Student: What surface does this nanobody cover on its target, a nuclear transport factor 2 family protein from Bradyrhizobium tropiciagri?

The target is MSAEHSSEGAELAIRALRMRSNAAIASREVGPIVAILSADVKIVASNGSVIDGAEAMARAVQQSFADPDFVKYHREPVTVDVGGSTAAETGIWEGRWRRKVIRGSYMARWHYSTSWNITAELYVPLDWGDE

The starting binder is QVQLVESGGGLVQAGGSLRLSCAASGYTSSISIYGWFRQAPGKEREGVAAMHAVLGMTLYADSVKGRFTISRDKGKNTVYLQMDSLKPEDTATYYCAAQRGGSPKGRFTQWGQGTQVTVSS

In silico complex, binder last:
């Protein structure tokens, strides 16, 4: 049985994919960010708006990279609970611009078919940041 | 305009349970996220739980995960916080809050007045 089929192996794979996504943001690469999303992913941004689909997420990320004030997004997983072909990731996140920081908690739902892909994300600002 | 009114706070012994209610009224179709926050004396306000109003996704602070459950009555515009296995450190004023869709900077702009929860040893 490969490590990817055990709960420990799945958790390690998911954490590695999240690390790759964080690194892609730092290097301004859209491709790796989108590659771990399902095509029909639902992402609730920290302002409550819904990003519907991987194509929409690609455009949202491209807009962030084009913003001269944008510094980074970072997601730090705290828990990854694997249940067969699904998993729930929860953690803390930070979005940073030159004059603004937004922090909070997030969840992500993952599904495995041929690879682990994100099917849903929710970002909630559980602190206020600068106004 | 949205109005939020909390109820259900009180005094409870450690290990006990309480259920908080948050009745939402007004232009509630504009709400994207309901949240529960708390603030203990001398501490910063902290997020406890959140729920997306349409998609139903939920999120919890680590300190309450497994003990607290956010839920919603779709027909009554009421959000609940079921608090089980309460500890003295859960003592705080609990606030219901709402984020309207498209809010600048992602702020929770609608707040209730709060309800006190006191957990005695």
């Amino acid at each position: 049985m490969s490590a990817e089929h055990s709960s420990e192996g799945a958790e390690l794979a998911i954490r590695a994919l999240r690390m790759r996504s964080n690194a892609a943001i730092a290097s301004r690469e859209v491709g790796p960010i989108v590659a771990i999303l399902s095509a029909d992913v639902k992402i609730v941004a920290s302002n409550g708006s819904v990003i519907d689909g991987a194509e929409a997420m690609a455009r949202a990320v491209q807009q962030s990279f084009a913003d001269p004030d944008f510094v980074k997004y970072h997601r730090e997983p705290v828990t990854v609970d694997v249940g067969g072909s699904t998993a729930a990731e929860t953690g803390i996140w930070e979005g940073r611009w030159r004059r603004k920081v937004i922090r909070g908690s997030y969840m992500a739902r993952w599904h495995y078919s041929t690879s682990w892909n994100i099917t849903a994300e929710l970002y909630v600002p559980l602190d206020w940041g600068d106004e | 305009q949205v109005q939020l009114v909390e109820s259900g706070g009180g005094l409870v012994q450690a290990g006990g349970s309480l259920r908080l209610s948050c009745a939402a009224s007004g232009y509630t179709s504009s709400i994207s996220i309901y949240g529960w926050f708390r603030q203990a004396p001398g501490k910063e306000r902290e997020g406890v739980a959140a729920m997306h109003a349409v998609l139903g996704m939920t999120l919890y602070a680590d300190s309450v995960k497994g003990r607290f459950t956010i839920s919603r009555d779709k027909g009554k515009n009421t959000v609940y916080l079921q608090m089980d296995s309460l500890k003295p450190e859960d003592t705080a004023t609990y606030y219901c809050a709402a984020q309207r869709g498209g809010s600048p900077k992602g702020r929770f702009t609608q707040w209730g007045q709060g309800t006190q929860v006191t957990v005695s040893s």

Tutor: Numbering each chain sequentially, it covers the target's strands around Val44, Leu122 and Val124, plus the Ser46–Asn47 loop and the tail around Trp128. The structures and binding changes here are computed, not observed. Each round mutates the parent, the best design so far.

Student: Would Gln99→Arg in CDR3 bind weaker than the parent, or stronger?

Tutor: Weaker, the prediction says. Gln99 hydrogen-bonds to the target's backbone at Ser46 and Gly48, while the mutant has no reliable pose. A long, charged side chain may fit poorly there.

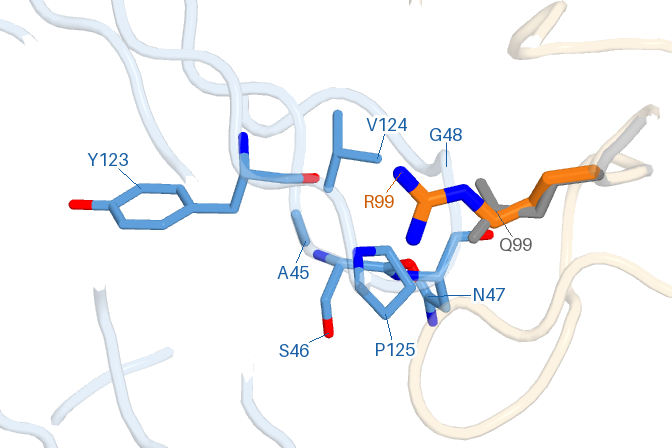
Gln99→Arg laid onto the parent's pose near target Ser46, Asn47 and Gly48, with the old side chain gray, the new orange and the target blue. Throughout, dashed lines are the polar contacts of just the one model drawn; the discussion ignores those that don't recur across predictions.

Student: What's the binding outcome of Ile33→Ser in CDR1?

Tutor: A large predicted reduction. Ile33 only grazes the target's Val44, Leu122 and Val124, yet with serine the placement becomes uncertain. Its nonpolar bulk may shield that patch or support the binder's loop.

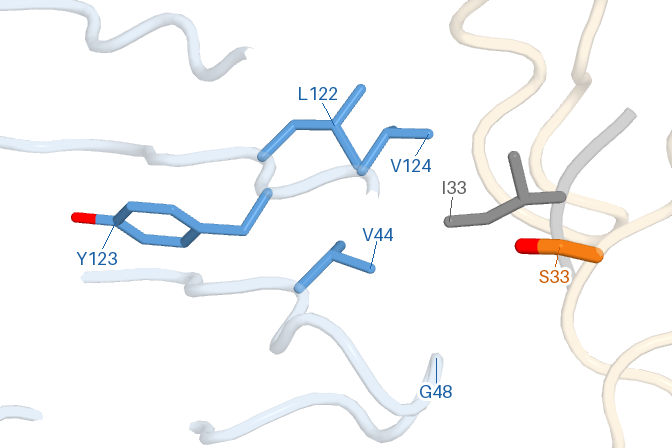
Ile33→Ser near target Val44, Leu122 and Val124.

Student: Would Met57→Arg/Ser103→Thr hurt the binder's grip?

Tutor: Yes, the predicted grip weakens greatly. Met57 in CDR2 rests on the target's Val44 and Leu122, and Ser103 in CDR3 brushes its Asn47. No convincing pose remains. Charge on a greasy patch is the likelier culprit, though neither mutation is isolated.

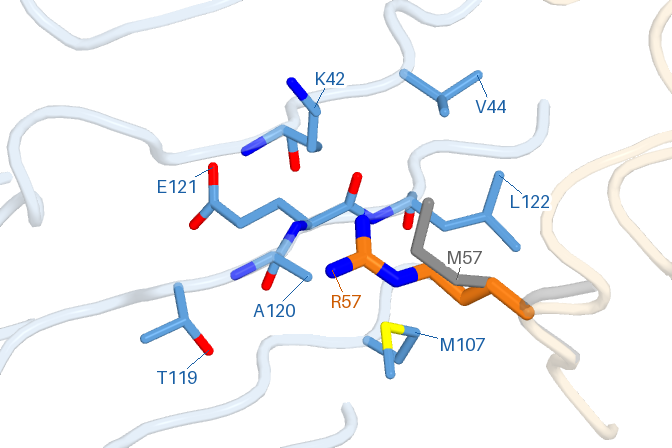
Met57→Arg laid onto the parent's pose near target Lys42, Val44 and Leu122.

Student: Would Ser32→Leu in CDR1 bind weaker or stronger?

Tutor: Much weaker, by the prediction. Ser32 lies against the target's Gly48, and the leucine version cannot be placed with confidence. So close to the target's backbone, there may be little room.

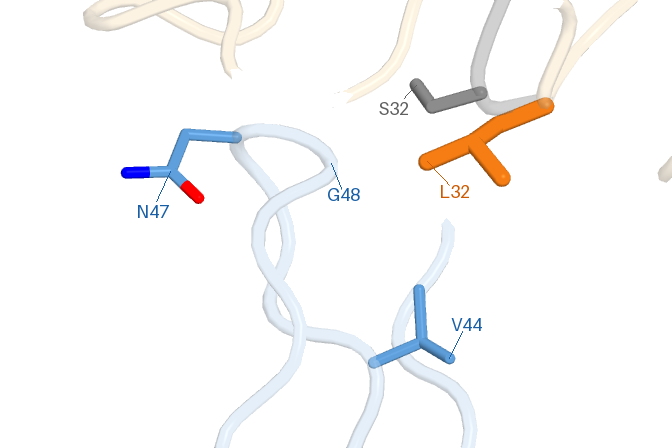
Ser32→Leu near target Asn47 and Gly48.

Student: What comes of Gly102→Asp/Lys105→Arg in CDR3?

Tutor: No meaningful predicted shift. Aspartate loses glycine's backbone hydrogen bond to the target's Asn47. Arginine leaves the target's Glu131 for its Lys100, a like charge, while the binder's Ile33 gains contact with target Gly48. Apparently neither old contact is essential.

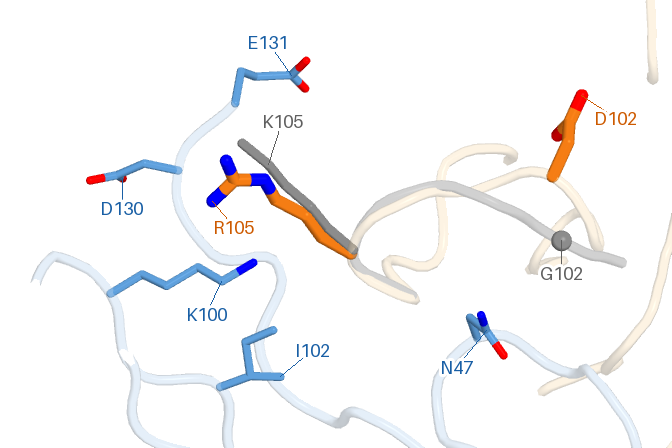
Gly102→Asp/Lys105→Arg near target Asn47, Lys100 and Glu131.

Student: Would Ala50→Gly/Gly101→Phe hurt the grip?

Tutor: Yes, modelled binding falls sharply. Ala50 in CDR2 sits on the target's Val124, and Gly101 in CDR3 skims its Asn47. The mutant has no dependable pose. Losing the methyl, adding the ring, or both could be responsible.

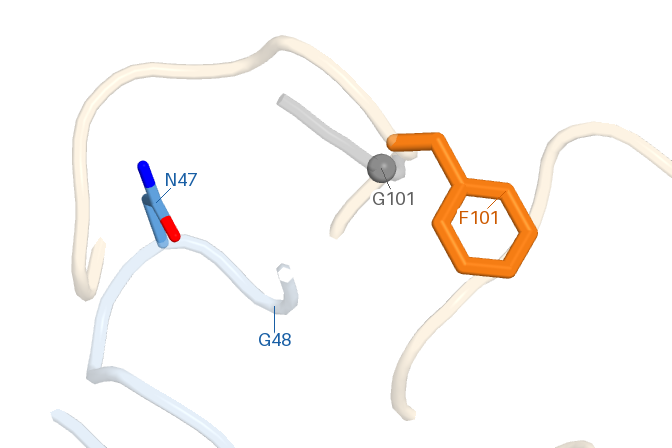
Gly101→Phe laid onto the parent's pose near target Asn47 and Gly48.

Student: Is Val54→Glu/Ser103→Asn weaker or stronger?

Tutor: Stronger in the prediction, so it becomes the parent. Position 54 in CDR2 has no lasting target contact either way, and 103 still just brushes the target's Asn47. The binder's Arg107 gains a hydrogen bond to target Asp130's backbone, while its Gly102 loses the one to Asn47. These contacts don't clearly explain the gain.

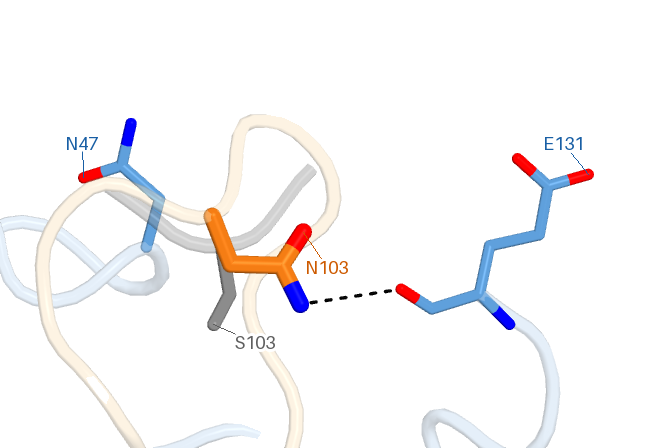
Ser103→Asn near target Asn47 and Glu131.

Student: What's the outcome of Gly101→Thr?

Tutor: No real change in predicted binding. Threonine, like glycine, hardly reaches the target's Asn47, suggesting room to spare. Hydrogen bonds from the binder's Lys65 to target Thr90 and from its Arg107 to target Asp130 disappear without evident cost.

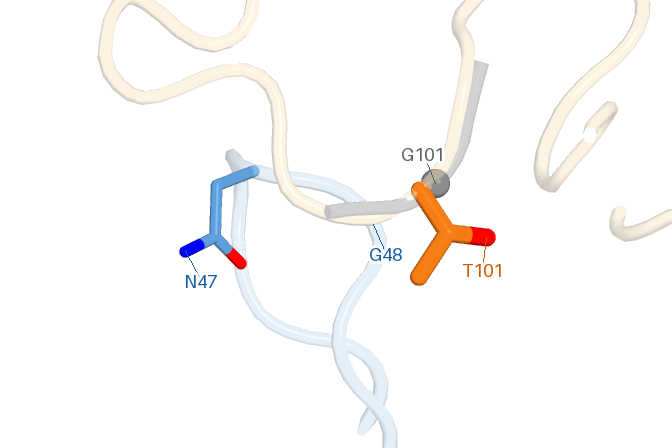
Gly101→Thr near target Asn47 and Gly48.

Student: Would Gly101→Leu/Arg107→Thr in CDR3 hurt the grip?

Tutor: No, it is expected to hold steady. Leucine reaches the target's Gly48. Arg107 hydrogen-bonds to the target's backbone at Gly129 and Asp130 and lies against its Asp130 and Glu131, whereas threonine rests on its Trp128. The new packing may offset the lost bonds.

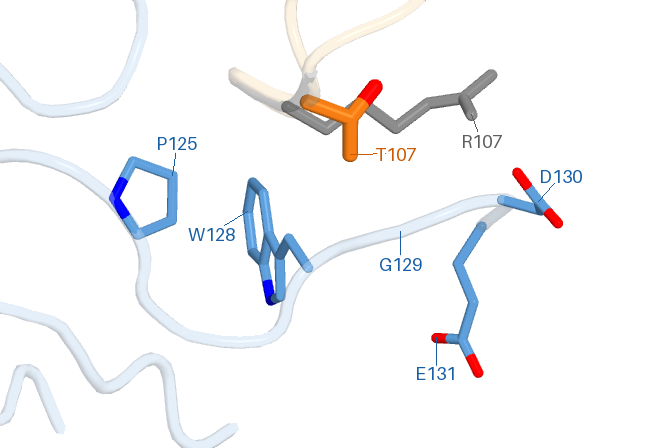
Arg107→Thr near target Trp128, Gly129, Asp130 and Glu131.

Student: Would Leu59→Gly/Phe108→Trp bind weaker or stronger?

Tutor: Far weaker, as modelled. Leu59 in CDR2 covers the target's Ser105, Tyr106, Met107 and Val124, and Phe108 in CDR3 also meets Val124. The mutant's position is unresolved. Glycine could leave a hollow and tryptophan could crowd the site, but their effects can't be separated.

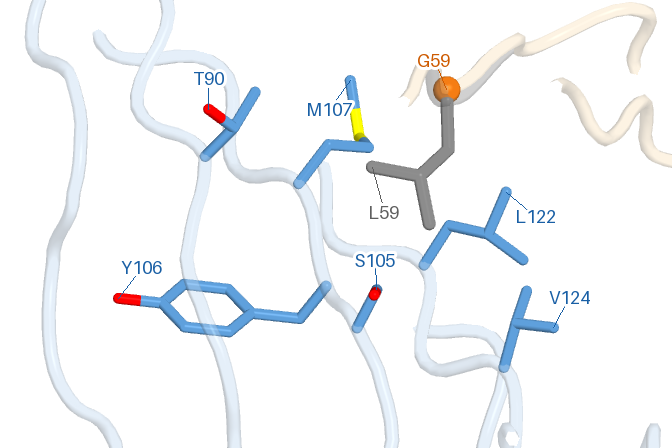
Leu59→Gly laid onto the parent's pose near target Ser105, Tyr106, Met107 and Val124.

Student: What does Gln99→Lys do to binding?

Tutor: A large reduction is predicted. Glutamine hydrogen-bonds to the target's Ser46 backbone and leans on its Asn47, while lysine yields no trustworthy pose. Together with the arginine result, this suggests the spot dislikes positive charge.

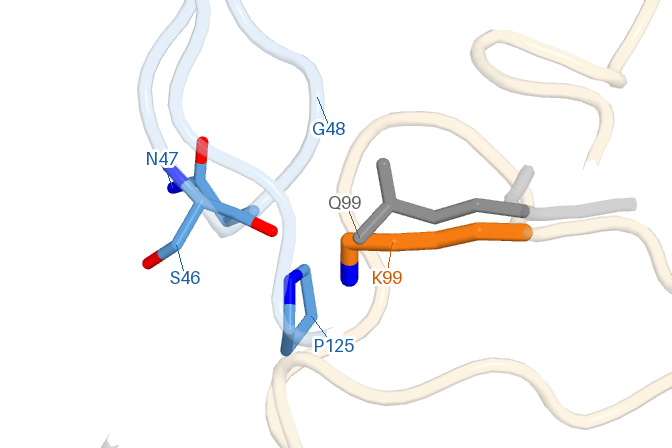
Gln99→Lys near target Ser46, Asn47 and Pro125.

Student: Would Met57→Val/Lys105→Ile hurt the grip?

Tutor: Yes, severely, in the prediction. The parent's Met57 lies on target Val44 and Leu122, and its Lys105 on target Glu131, but the mutant finds no clear placement. Valine may be too short, although isoleucine could share the blame.

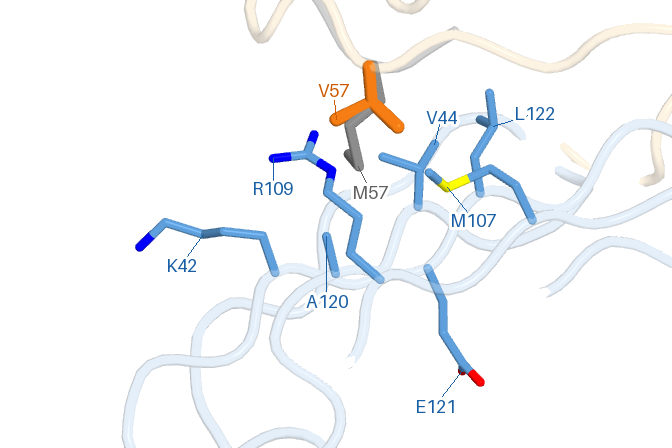
Met57→Val laid onto the parent's pose near target Val44, Met107 and Leu122.

Student: Is Asn103→Ser/Gly106→Pro in CDR3 weaker or stronger?

Tutor: Stronger, the model indicates, making it the new parent. The restored Ser103 still grazes the target's Asn47. Gly106 only skims the target, whereas proline nestles against its Ser46, Asn47 and Ile102. The binder's Met57 and Leu59 add contacts with target Lys42 and Thr90, respectively, and its Gly102 regains the bond to Asn47, though its Arg107 loses the one to Asp130. Proline may fill space and stiffen the loop, but it isn't tested alone.

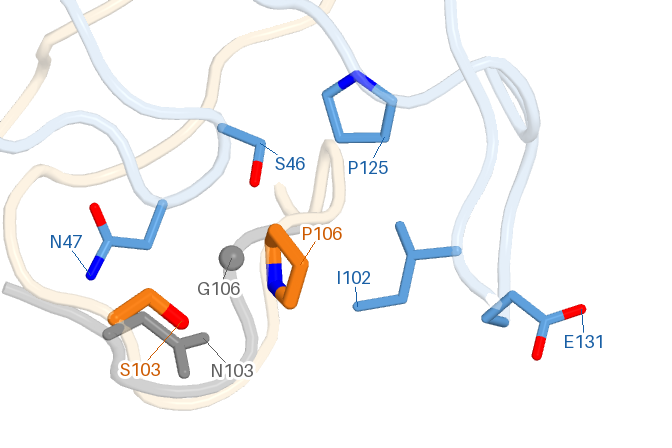
Asn103→Ser/Gly106→Pro near target Ser46, Asn47 and Ile102.

Student: What's the binding outcome of Gln99→Leu?

Tutor: A large predicted improvement, and it is carried forward. Glutamine's hydrogen bond to the target's Ser46 gives way to leucine packing against its Asn47 and Pro125. The binder's Ser32 now hydrogen-bonds to target Gly48's backbone, its Ile33 settles on target Val44, and its Met57 reaches target Met107. This spot seems to be partly buried, which would suit leucine, tolerate glutamine and penalize arginine and lysine.

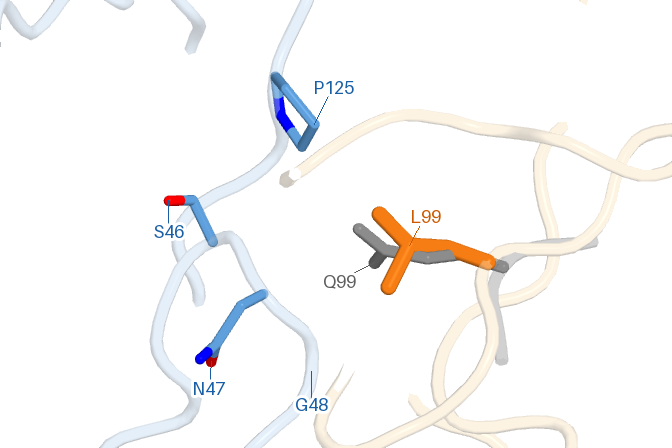
Gln99→Leu near target Ser46, Asn47 and Pro125.

Student: Would Ser32→Gly/Pro106→Leu hurt the grip?

Tutor: Yes, computed binding drops steeply. Glycine loses serine's hydrogen bond and packing at the target's Gly48. Leucine keeps proline's contacts with target Asn47 and Ile102, but not Ser46 or Pro125. The binder's Ile33 slips from target Val44 and Leu122 to Gly48, and its Met57 leaves target Lys42. Either mutation could loosen the fit.

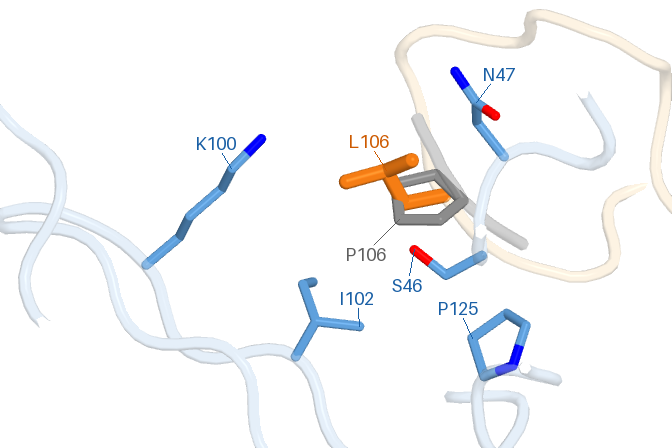
Pro106→Leu near target Ser46, Asn47, Ile102 and Pro125.

Student: Which design is best overall?

Tutor: The one carrying Val54→Glu/Gln99→Leu/Gly106→Pro, with a confidently modelled interface and far better predicted binding than the start.

Its sequence is QVQLVESGGGLVQAGGSLRLSCAASGYTSSISIYGWFRQAPGKEREGVAAMHAELGMTLYADSVKGRFTISRDKGKNTVYLQMDSLKPEDTATYYCAALRGGSPKPRFTQWGQGTQVTVSS

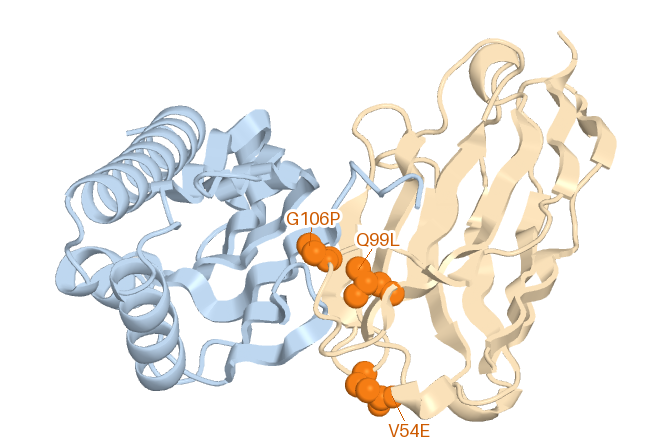
The final complex, with the target pale blue, the binder pale orange and side chains that differ from the start as orange spheres.

Student: So what does this target want from a binder?

Tutor: The predictions favor nonpolar cover over the target's Val44, Met107, Leu122 and Val124, supplied by the binder's Ile33, Ala50, Met57, Leu59 and Phe108. Of these, only Ile33 is changed alone.

Around the target's Ser46–Gly48 loop and Pro125, they favor a small hydrogen-bonding serine at binder position 32, leucine at 99 and probably proline at 106. The binder's Phe37, Arg45 and Trp111 cover target Trp128, though they go untested. Binder positions 101, 102, 105 and 107 tolerate some substitutions, so their polar contacts appear less important.

The predictions argue against positive charge at binder position 99, bulk at 32 and a small polar residue at 33. Less certainly, they warn against shortening or charging the side chains that cover the target's nonpolar strands.